The target is the transcriptional regulator NarP.

Target sequence: MILLDLNMKGMSGLDTLNALRRDGVTAQIIILTVSDASSDVFALIDAGADGYLLKDSDPEVLLEAIRAGAKGSKVFSERVNQYLREREMFGAEEDPFSVLTERELDVLHELAQGLSNKQIASVLNISEQTVKVHIRNLLRKLNVRSRVAATILFLQQRGAQ

Starting minibinder: SRKEALKRFLRRLVEAQNEDEAFLPLPDGEEDRVIHVPPEDLDAYLERFFRILEREGALNASIGEILKRFVEFLYRELAQ

Modelled complex:
Amino acid sequence: MILLDLNMKGMSGLDTLNALRRDGVTAQIIILTVSDASSDVFALIDAGADGYLLKDSDPEVLLEAIRAGAKGSKVFSERVNQYLREREMFGAEEDPFSVLTERELDVLHELAQGLSNKQIASVLNISEQTVKVHIRNLLRKLNVRSRVAATILFLQQRGAQ
Amino acid sequence: SRKEALKRFLRRLVEAQNEDEAFLPLPDGEEDRVIHVPPEDLDAYLERFFRILEREGALNASIGEILKRFVEFLYRELAQ
């Protein structure tokens, strides 16, 4: 069993896990980190982590999980288990943007770059009014209230974080 | 540099949000809190945010995480 203590979030943790697996490490790898972001959880589990434990858990709970992991059990903090159950239960499409039309996705892609409605209209060669309609529709379909919220959702789902 | 690229990106997002929210009705007519940052104050907010981000060692976090932290920072600074 390898207990991988991640003090930094995002790419360096995933790079470390990938490097261990690339080097032929087959041991059970348990992530220990402060990040409970669902994108971090899924990226590391999909890369081959056998467990994901949150550092700010109750110390006694954390120790029991580490002991179980040492015996070969897969170990996940409760919040992480909730993410995994939700993904499994819904038969997850890995692309939550599949509910969008192609045009709505094109607009989302540009607005996530920080473009104004006028700039998006110019890039996509459509009217600014058409851009406003697409933005309203994509916000509703994604269940978010603003273009910044849609941008956060897009970056969290498309980036390694 | 990454810091300067992040500053340009965050500035661009806030400016687009401020401009376009002024010309669009809110979705569903809800009284959602729109982040409206006075243009004269934006640079000061960005400088303070990045000072905090560097102190916490989070400058290399993902762009999505940084944007989420920036939104939370703005809500705290602009409370009400």

Nothing here comes from a binding experiment: every structure and outcome is predicted.

## Mutant 1: Phe23

The binder's Phe23, on its first helix, only grazes NarP's Lys132. What does swapping Phe23 to Ile do?

Result: The modelled interaction is essentially unchanged, so the starting design remains the running best. Ile23 rests against NarP's Arg145 and Ser146, to no evident benefit.

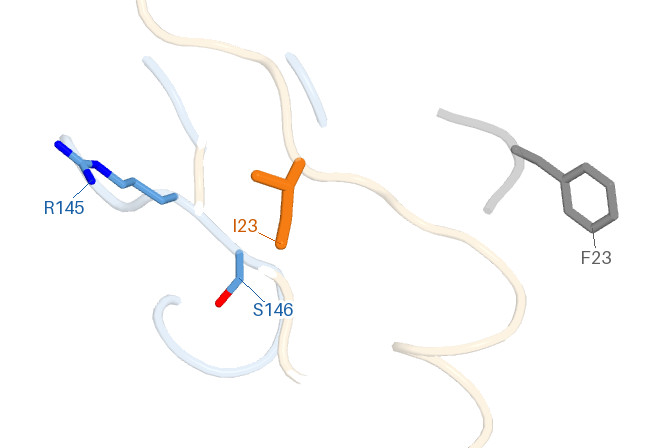
Phe23 to Ile, with the old side chain in gray, the new one in orange, and NarP's Arg145 and Ser146 in blue. Only one of the repeated predictions is pictured each time, with dashes for its possible hydrogen bonds; the discussion ignores those that don't recur across predictions.

## Mutant 2: Phe9 and Arg12

On the same helix, Phe9 lies against NarP's Gln113 and Leu155, while Arg12 touches the target's Gly114 and hydrogen-bonds to its Gln113 backbone. How do Phe9 to Ala and Arg12 to Lys fare?

Result: The pair is predicted to destabilize the complex and is dropped. No reliable binding pose emerges. Losing the ring's nonpolar surface is a plausible cause, though neither swap is tested alone.

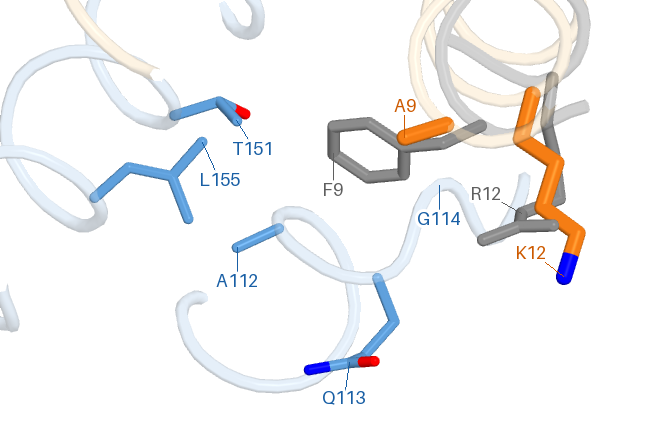
Phe9 to Ala and Arg12 to Lys, with NarP's Gln113, Gly114 and Leu155.

## Mutant 3: Phe9 and Ile35

Unlike Phe9, the binder's Ile35, on helix 2, has no consistent partner. What about Phe9 to Trp with Ile35 to Asn?

Result: The modelled interaction gets stronger, making this the running best. Trp9 keeps the contacts with NarP's Gln113 and Leu155 and adds a hydrogen bond to its Ala112 backbone. Asn35 brushes the target's Ser146, and binder Leu26 meets target Arg145. Tryptophan's ring NH, which phenylalanine lacks, may explain the gain, but Asn35 could contribute.

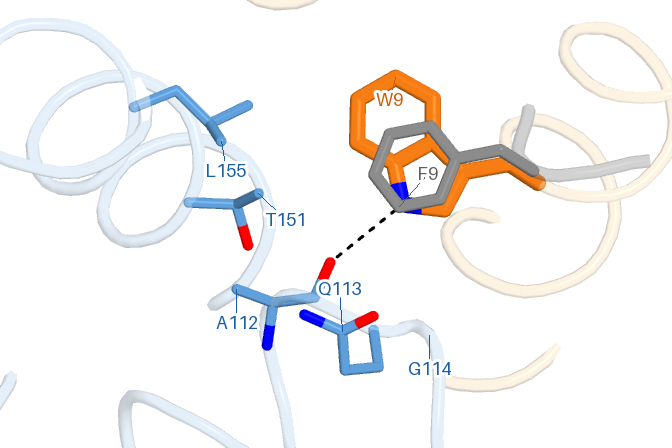
Phe9 to Trp beside NarP's Ala112, Gln113 and Leu155.

## Mutant 4: Phe23

In the running best, Phe23 now sits against NarP's Ile135 and Leu139. How does Phe23 to Ile behave here?

Result: This time the swap is predicted to stabilize the complex, and it is kept. Ile23 contacts NarP's Arg136, while binder Glu19 gains hydrogen bonds to target Asn117. The value of this swap apparently depends on how the surrounding binder sits.

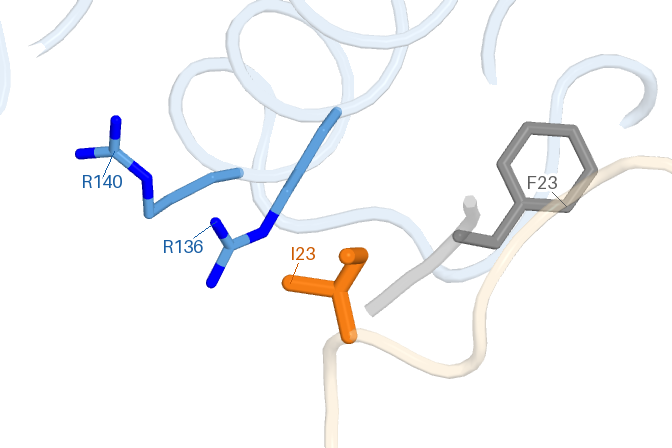
Phe23 to Ile near NarP's Arg136 and Arg140.

## Mutant 5: Arg12 and Leu67

Leu67, on binder helix 4, nestles against NarP's Val148, Thr151 and Ile152, and Arg12 still meets the target's Gln113 and Gly114. What follows from Arg12 to Glu and Leu67 to Lys?

Result: The modelled interaction gets much weaker, and both swaps are discarded. The binder has no dependable placement. A charge on a largely nonpolar patch is probably costly, though reversing the charge at position 12 may also matter.

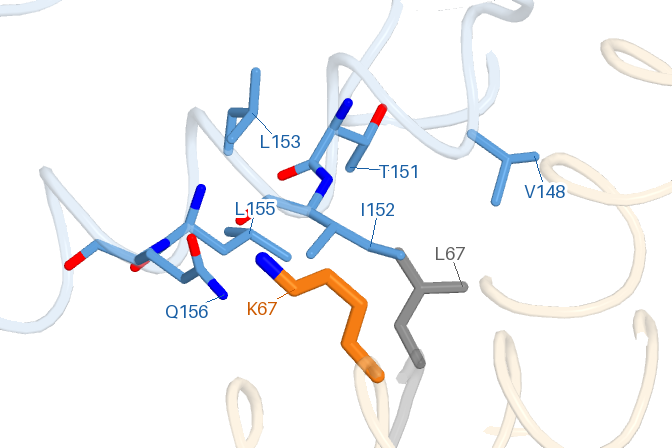
Leu67 to Lys, with NarP's Val148, Thr151 and Ile152.

## Mutant 6: Leu24 and Asn35

The binder's loop residue Leu24 leans on NarP's Arg145 and hydrogen-bonds to it through the backbone. Asn35 skims that arginine and neighbouring Ser146. What do Leu24 to Ile and Asn35 to Tyr change?

Result: Together they are predicted to destabilize the complex, so neither stays. Ile24 hardly reaches Arg145, Tyr35 finds no lasting partner, and binder Ala16 and Glu19 lose hydrogen bonds to target Arg147 and Asn117. Isoleucine branches close to the backbone, which might unsettle the loop.

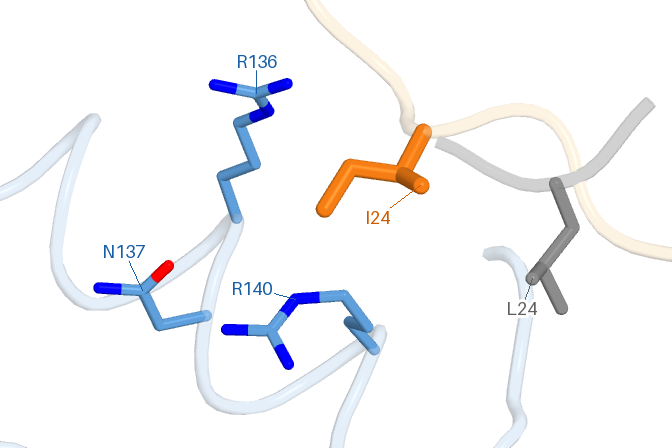
Leu24 to Ile near NarP's Arg136, Asn137 and Arg140.

## Mutant 7: Leu67

The binder's Leu67 still covers NarP's Val148, Thr151 and Ile152. What does Leu67 to Asp do alone?

Result: A large destabilization is predicted, and leucine stays. With no trustworthy pose to inspect, the likely explanation is that short, charged aspartate cannot replace leucine's hydrophobic packing and is costly to bury.

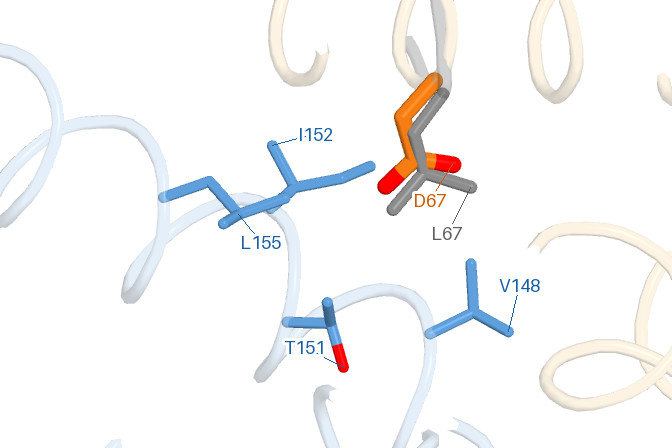
Leu67 to Asp, with NarP's Val148, Thr151, Ile152 and Leu155.

## Mutant 8: Ile63, Gly64 and Tyr75

Along binder helix 4, Ile63 contacts NarP's Leu155, Gly64 just reaches it, and Tyr75 has no regular partner. How do Ile63 to Leu, Gly64 to Ala and Tyr75 to Met perform?

Result: The modelled interaction strengthens, and all three join the running best. Leu63 stays on NarP's Leu155, Ala64 presses against it and Gln156, and Met75 remains unengaged. Some helix 1 contacts are lost. Alanine adds a methyl group and favors helices more than glycine does, a possible benefit that this mutant cannot isolate.

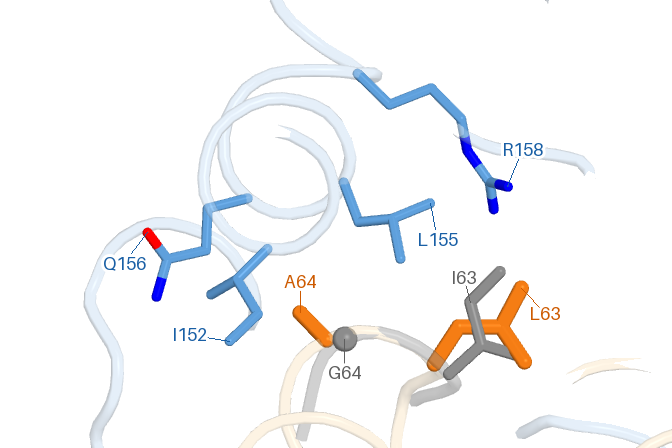
Gly64 to Ala and Ile63 to Leu beside NarP's Leu155 and Gln156.

## Mutant 9: Ala22 and Leu63

Ala22, on binder helix 1, makes no persistent contact, whereas Leu63 touches NarP's Leu155. What happens with Ala22 to Asp and Leu63 to Pro?

Result: The predicted complex is less stable, and the pair is dropped. Asp22 hydrogen-bonds to NarP's Asn117, but Pro63 keeps little contact with Leu155, and binder Asp20 approaches the like-charged target Glu128. Proline, which tends to disrupt helices, is the likelier culprit.

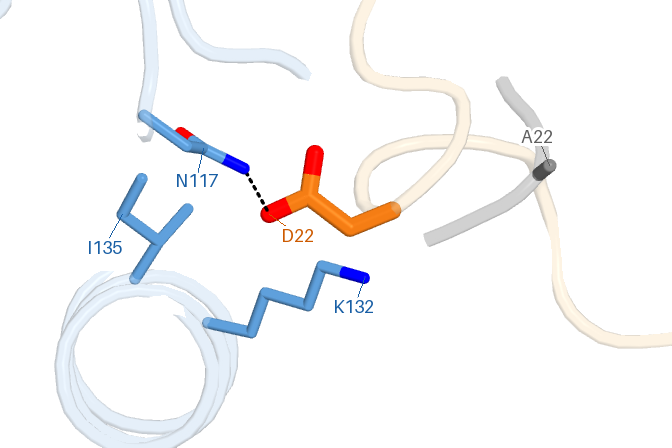
Ala22 to Asp near NarP's Asn117, Lys132 and Ile135.

## Mutant 10: Ala22 and Lys68

Lys68, on binder helix 4, lightly touches NarP's Ile152. What if Ala22 to Asp comes with Lys68 to Glu instead?

Result: Again the modelled interaction gets weaker, leaving the running best unchanged. Asp22 contacts NarP's Ile135 and forms a salt bridge with its Arg147, while Glu68 meets the target's Ile152 and hydrogen-bonds to its Gln156. These favorable-looking contacts do not explain the loss.

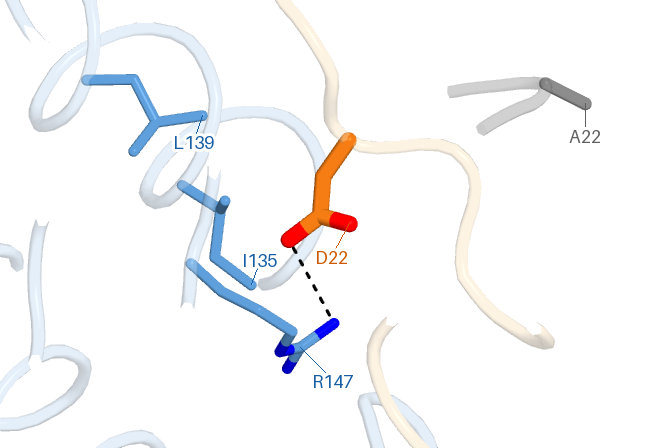
Ala22 to Asp near NarP's Ile135, Leu139 and Arg147.

## Mutant 11: Pro25

Pro25 sits in a binder loop without consistently touching NarP. Does Pro25 to Ser matter?

Result: Predicted stability stays about level, and proline is retained. Ser25 is equally unengaged. Binder Pro27 and Ala64 lose contact with target Arg145 and Gln156, respectively, suggesting that those contacts are dispensable.

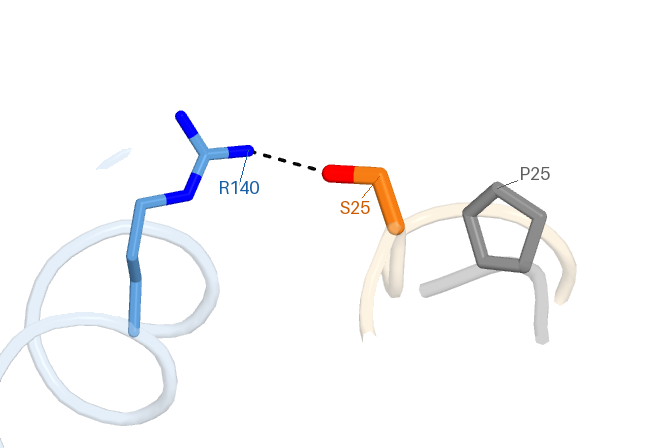
Pro25 to Ser, with NarP's Arg140.

## Mutant 12: Gln17 and Ala58

Gln17, on binder helix 1, lies against NarP's Arg147 and Val148, hydrogen-bonding to its Ser146 and Val148 backbone. The binder's loop residue Ala58 has no fixed partner. What comes of Gln17 to Ala and Ala58 to Tyr?

Result: The swaps are predicted to destabilize the complex and are set aside. The binder shifts, Ala17 retains only the Arg147 contact, and Tyr58 stays free. Losing glutamine's hydrogen bonds probably outweighs a new salt bridge between binder Glu31 and target Arg145.

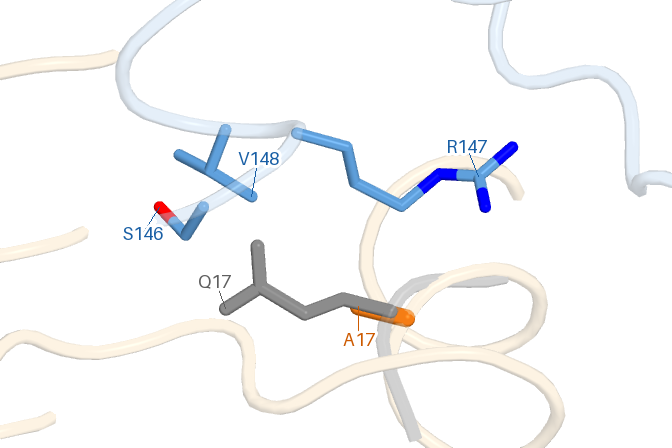
Gln17 to Ala beside NarP's Ser146, Arg147 and Val148.

## Mutant 13: Arg2, Gln17 and Ala61

While Gln17 engages NarP from Ser146 to Val148, the binder's Arg2 (helix 1) and Ala61 (a loop) lack stable contacts. How about Arg2 to Lys, Gln17 to Tyr and Ala61 to Val?

Result: The modelled interaction weakens sharply, so none is kept. Tyr17 still touches NarP's Arg147 and Val148, but hydrogen-bonds to its Thr151 and Arg147 backbone. Lys2 grazes target Gln161, and Val61 stays clear. The binder shifts and loses contacts elsewhere, perhaps to accommodate the bulky ring.

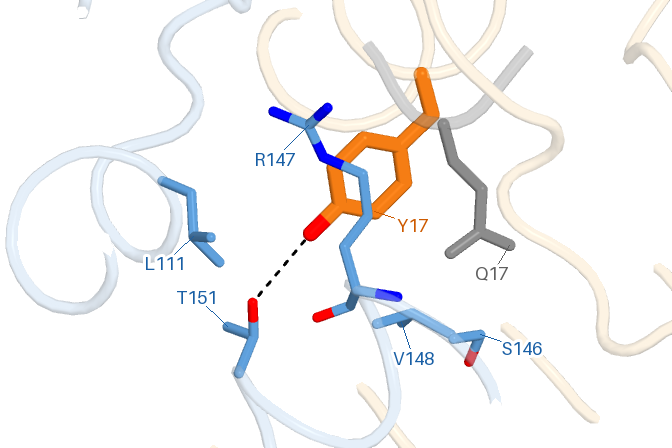
Gln17 to Tyr among NarP's Ser146, Arg147, Val148 and Thr151.

## Mutant 14: Arg12 and Leu26

The binder's Arg12 touches NarP's Gly114 and bonds to its Gln113 backbone, while loop residue Leu26 skims target Arg145. What do Arg12 to Leu and Leu26 to Ile bring?

Result: There is little predicted change, and the running best stands. Leu12 keeps the Gly114 contact without the hydrogen bond, and Ile26 disengages. Arginine therefore seems inessential at position 12.

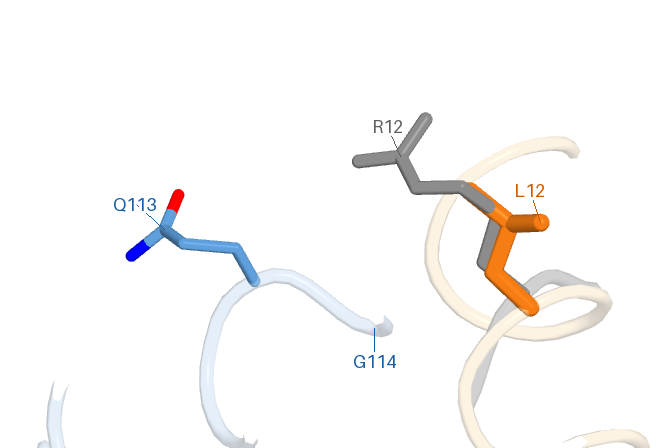
Arg12 to Leu beside NarP's Gln113 and Gly114.

## Mutant 15: Gln17 and Leu67

The binder's Gln17 and Leu67 both contact NarP's Val148, from different helices. What is the effect of Gln17 to Lys with Leu67 to Met?

Result: This pair is predicted to destabilize the complex severely and is rejected. No convincing pose is found. Lysine may be repelled by NarP's Arg147, and methionine may fit less snugly than leucine, but their effects cannot be separated.

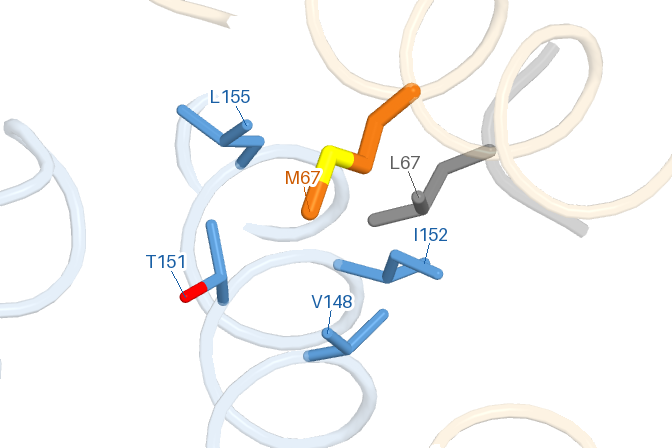
Leu67 to Met, with NarP's Val148, Thr151 and Ile152.

## Mutant 16: Ala22 and Leu26

The binder's Ala22 still lacks a partner, and Leu26 only brushes NarP's Arg145. How does Ala22 to Asp fare alongside Leu26 to Pro?

Result: The modelled interaction gets stronger, and both swaps are kept. Asp22 forms a salt bridge with NarP's Lys132. Pro26 makes no lasting contact, but binder Asp28 now pairs with target Arg145, and Ile23 meets target Arg136. Since Asp22 also appears in two weaker mutants, its companion swap seems to matter, with proline perhaps steadying the loop.

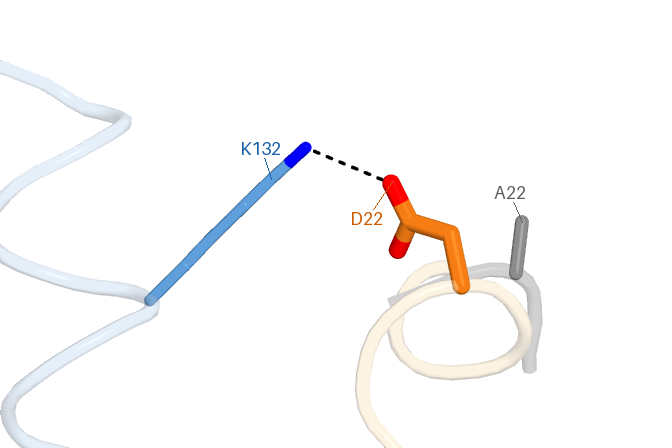
Ala22 to Asp beside NarP's Lys132.

## What NarP wants from a binder

Mutant 16 is the overall best, with a far stronger predicted interaction than the starting design. It carries Phe9 to Trp, Ala22 to Asp, Phe23 to Ile, Leu26 to Pro, Ile35 to Asn, Ile63 to Leu, Gly64 to Ala and Tyr75 to Met.

Final sequence: SRKEALKRWLRRLVEAQNEDEDILPPPDGEEDRVNHVPPEDLDAYLERFFRILEREGALNASLAEILKRFVEFLMRELAQ

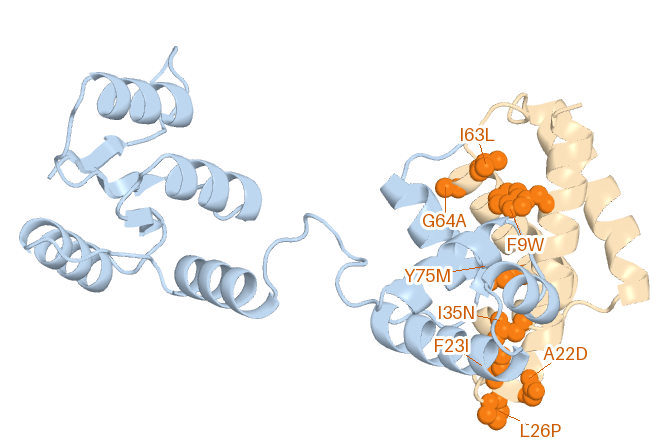
The final complex, with NarP in pale blue, the binder in pale orange, and side chains that differ from the start as orange spheres.

The predictions favor nonpolar side chains along NarP's helix from Val148 to Leu155, supplied by the binder's Leu13, Leu63, Ala64 and especially Leu67. Binder position 9 appears to suit a large aromatic, with tryptophan also bonding to the target's Ala112 backbone. At position 17, glutamine seems well matched to the hydrogen-bonding groups of target Ser146 to Val148.

Nearby, the favored design offers acidic residues to NarP's basic ones: Asp20 to Arg147, Asp22 to Lys132, and Asp28 and Asp32 to Arg145. An extra salt bridge does not guarantee a predicted gain, however. The clearest thing to avoid is a charge at binder position 67. On the less direct evidence of combined swaps, the predictions also disfavor shrinking position 9, replacing Gln17 or putting proline at position 63.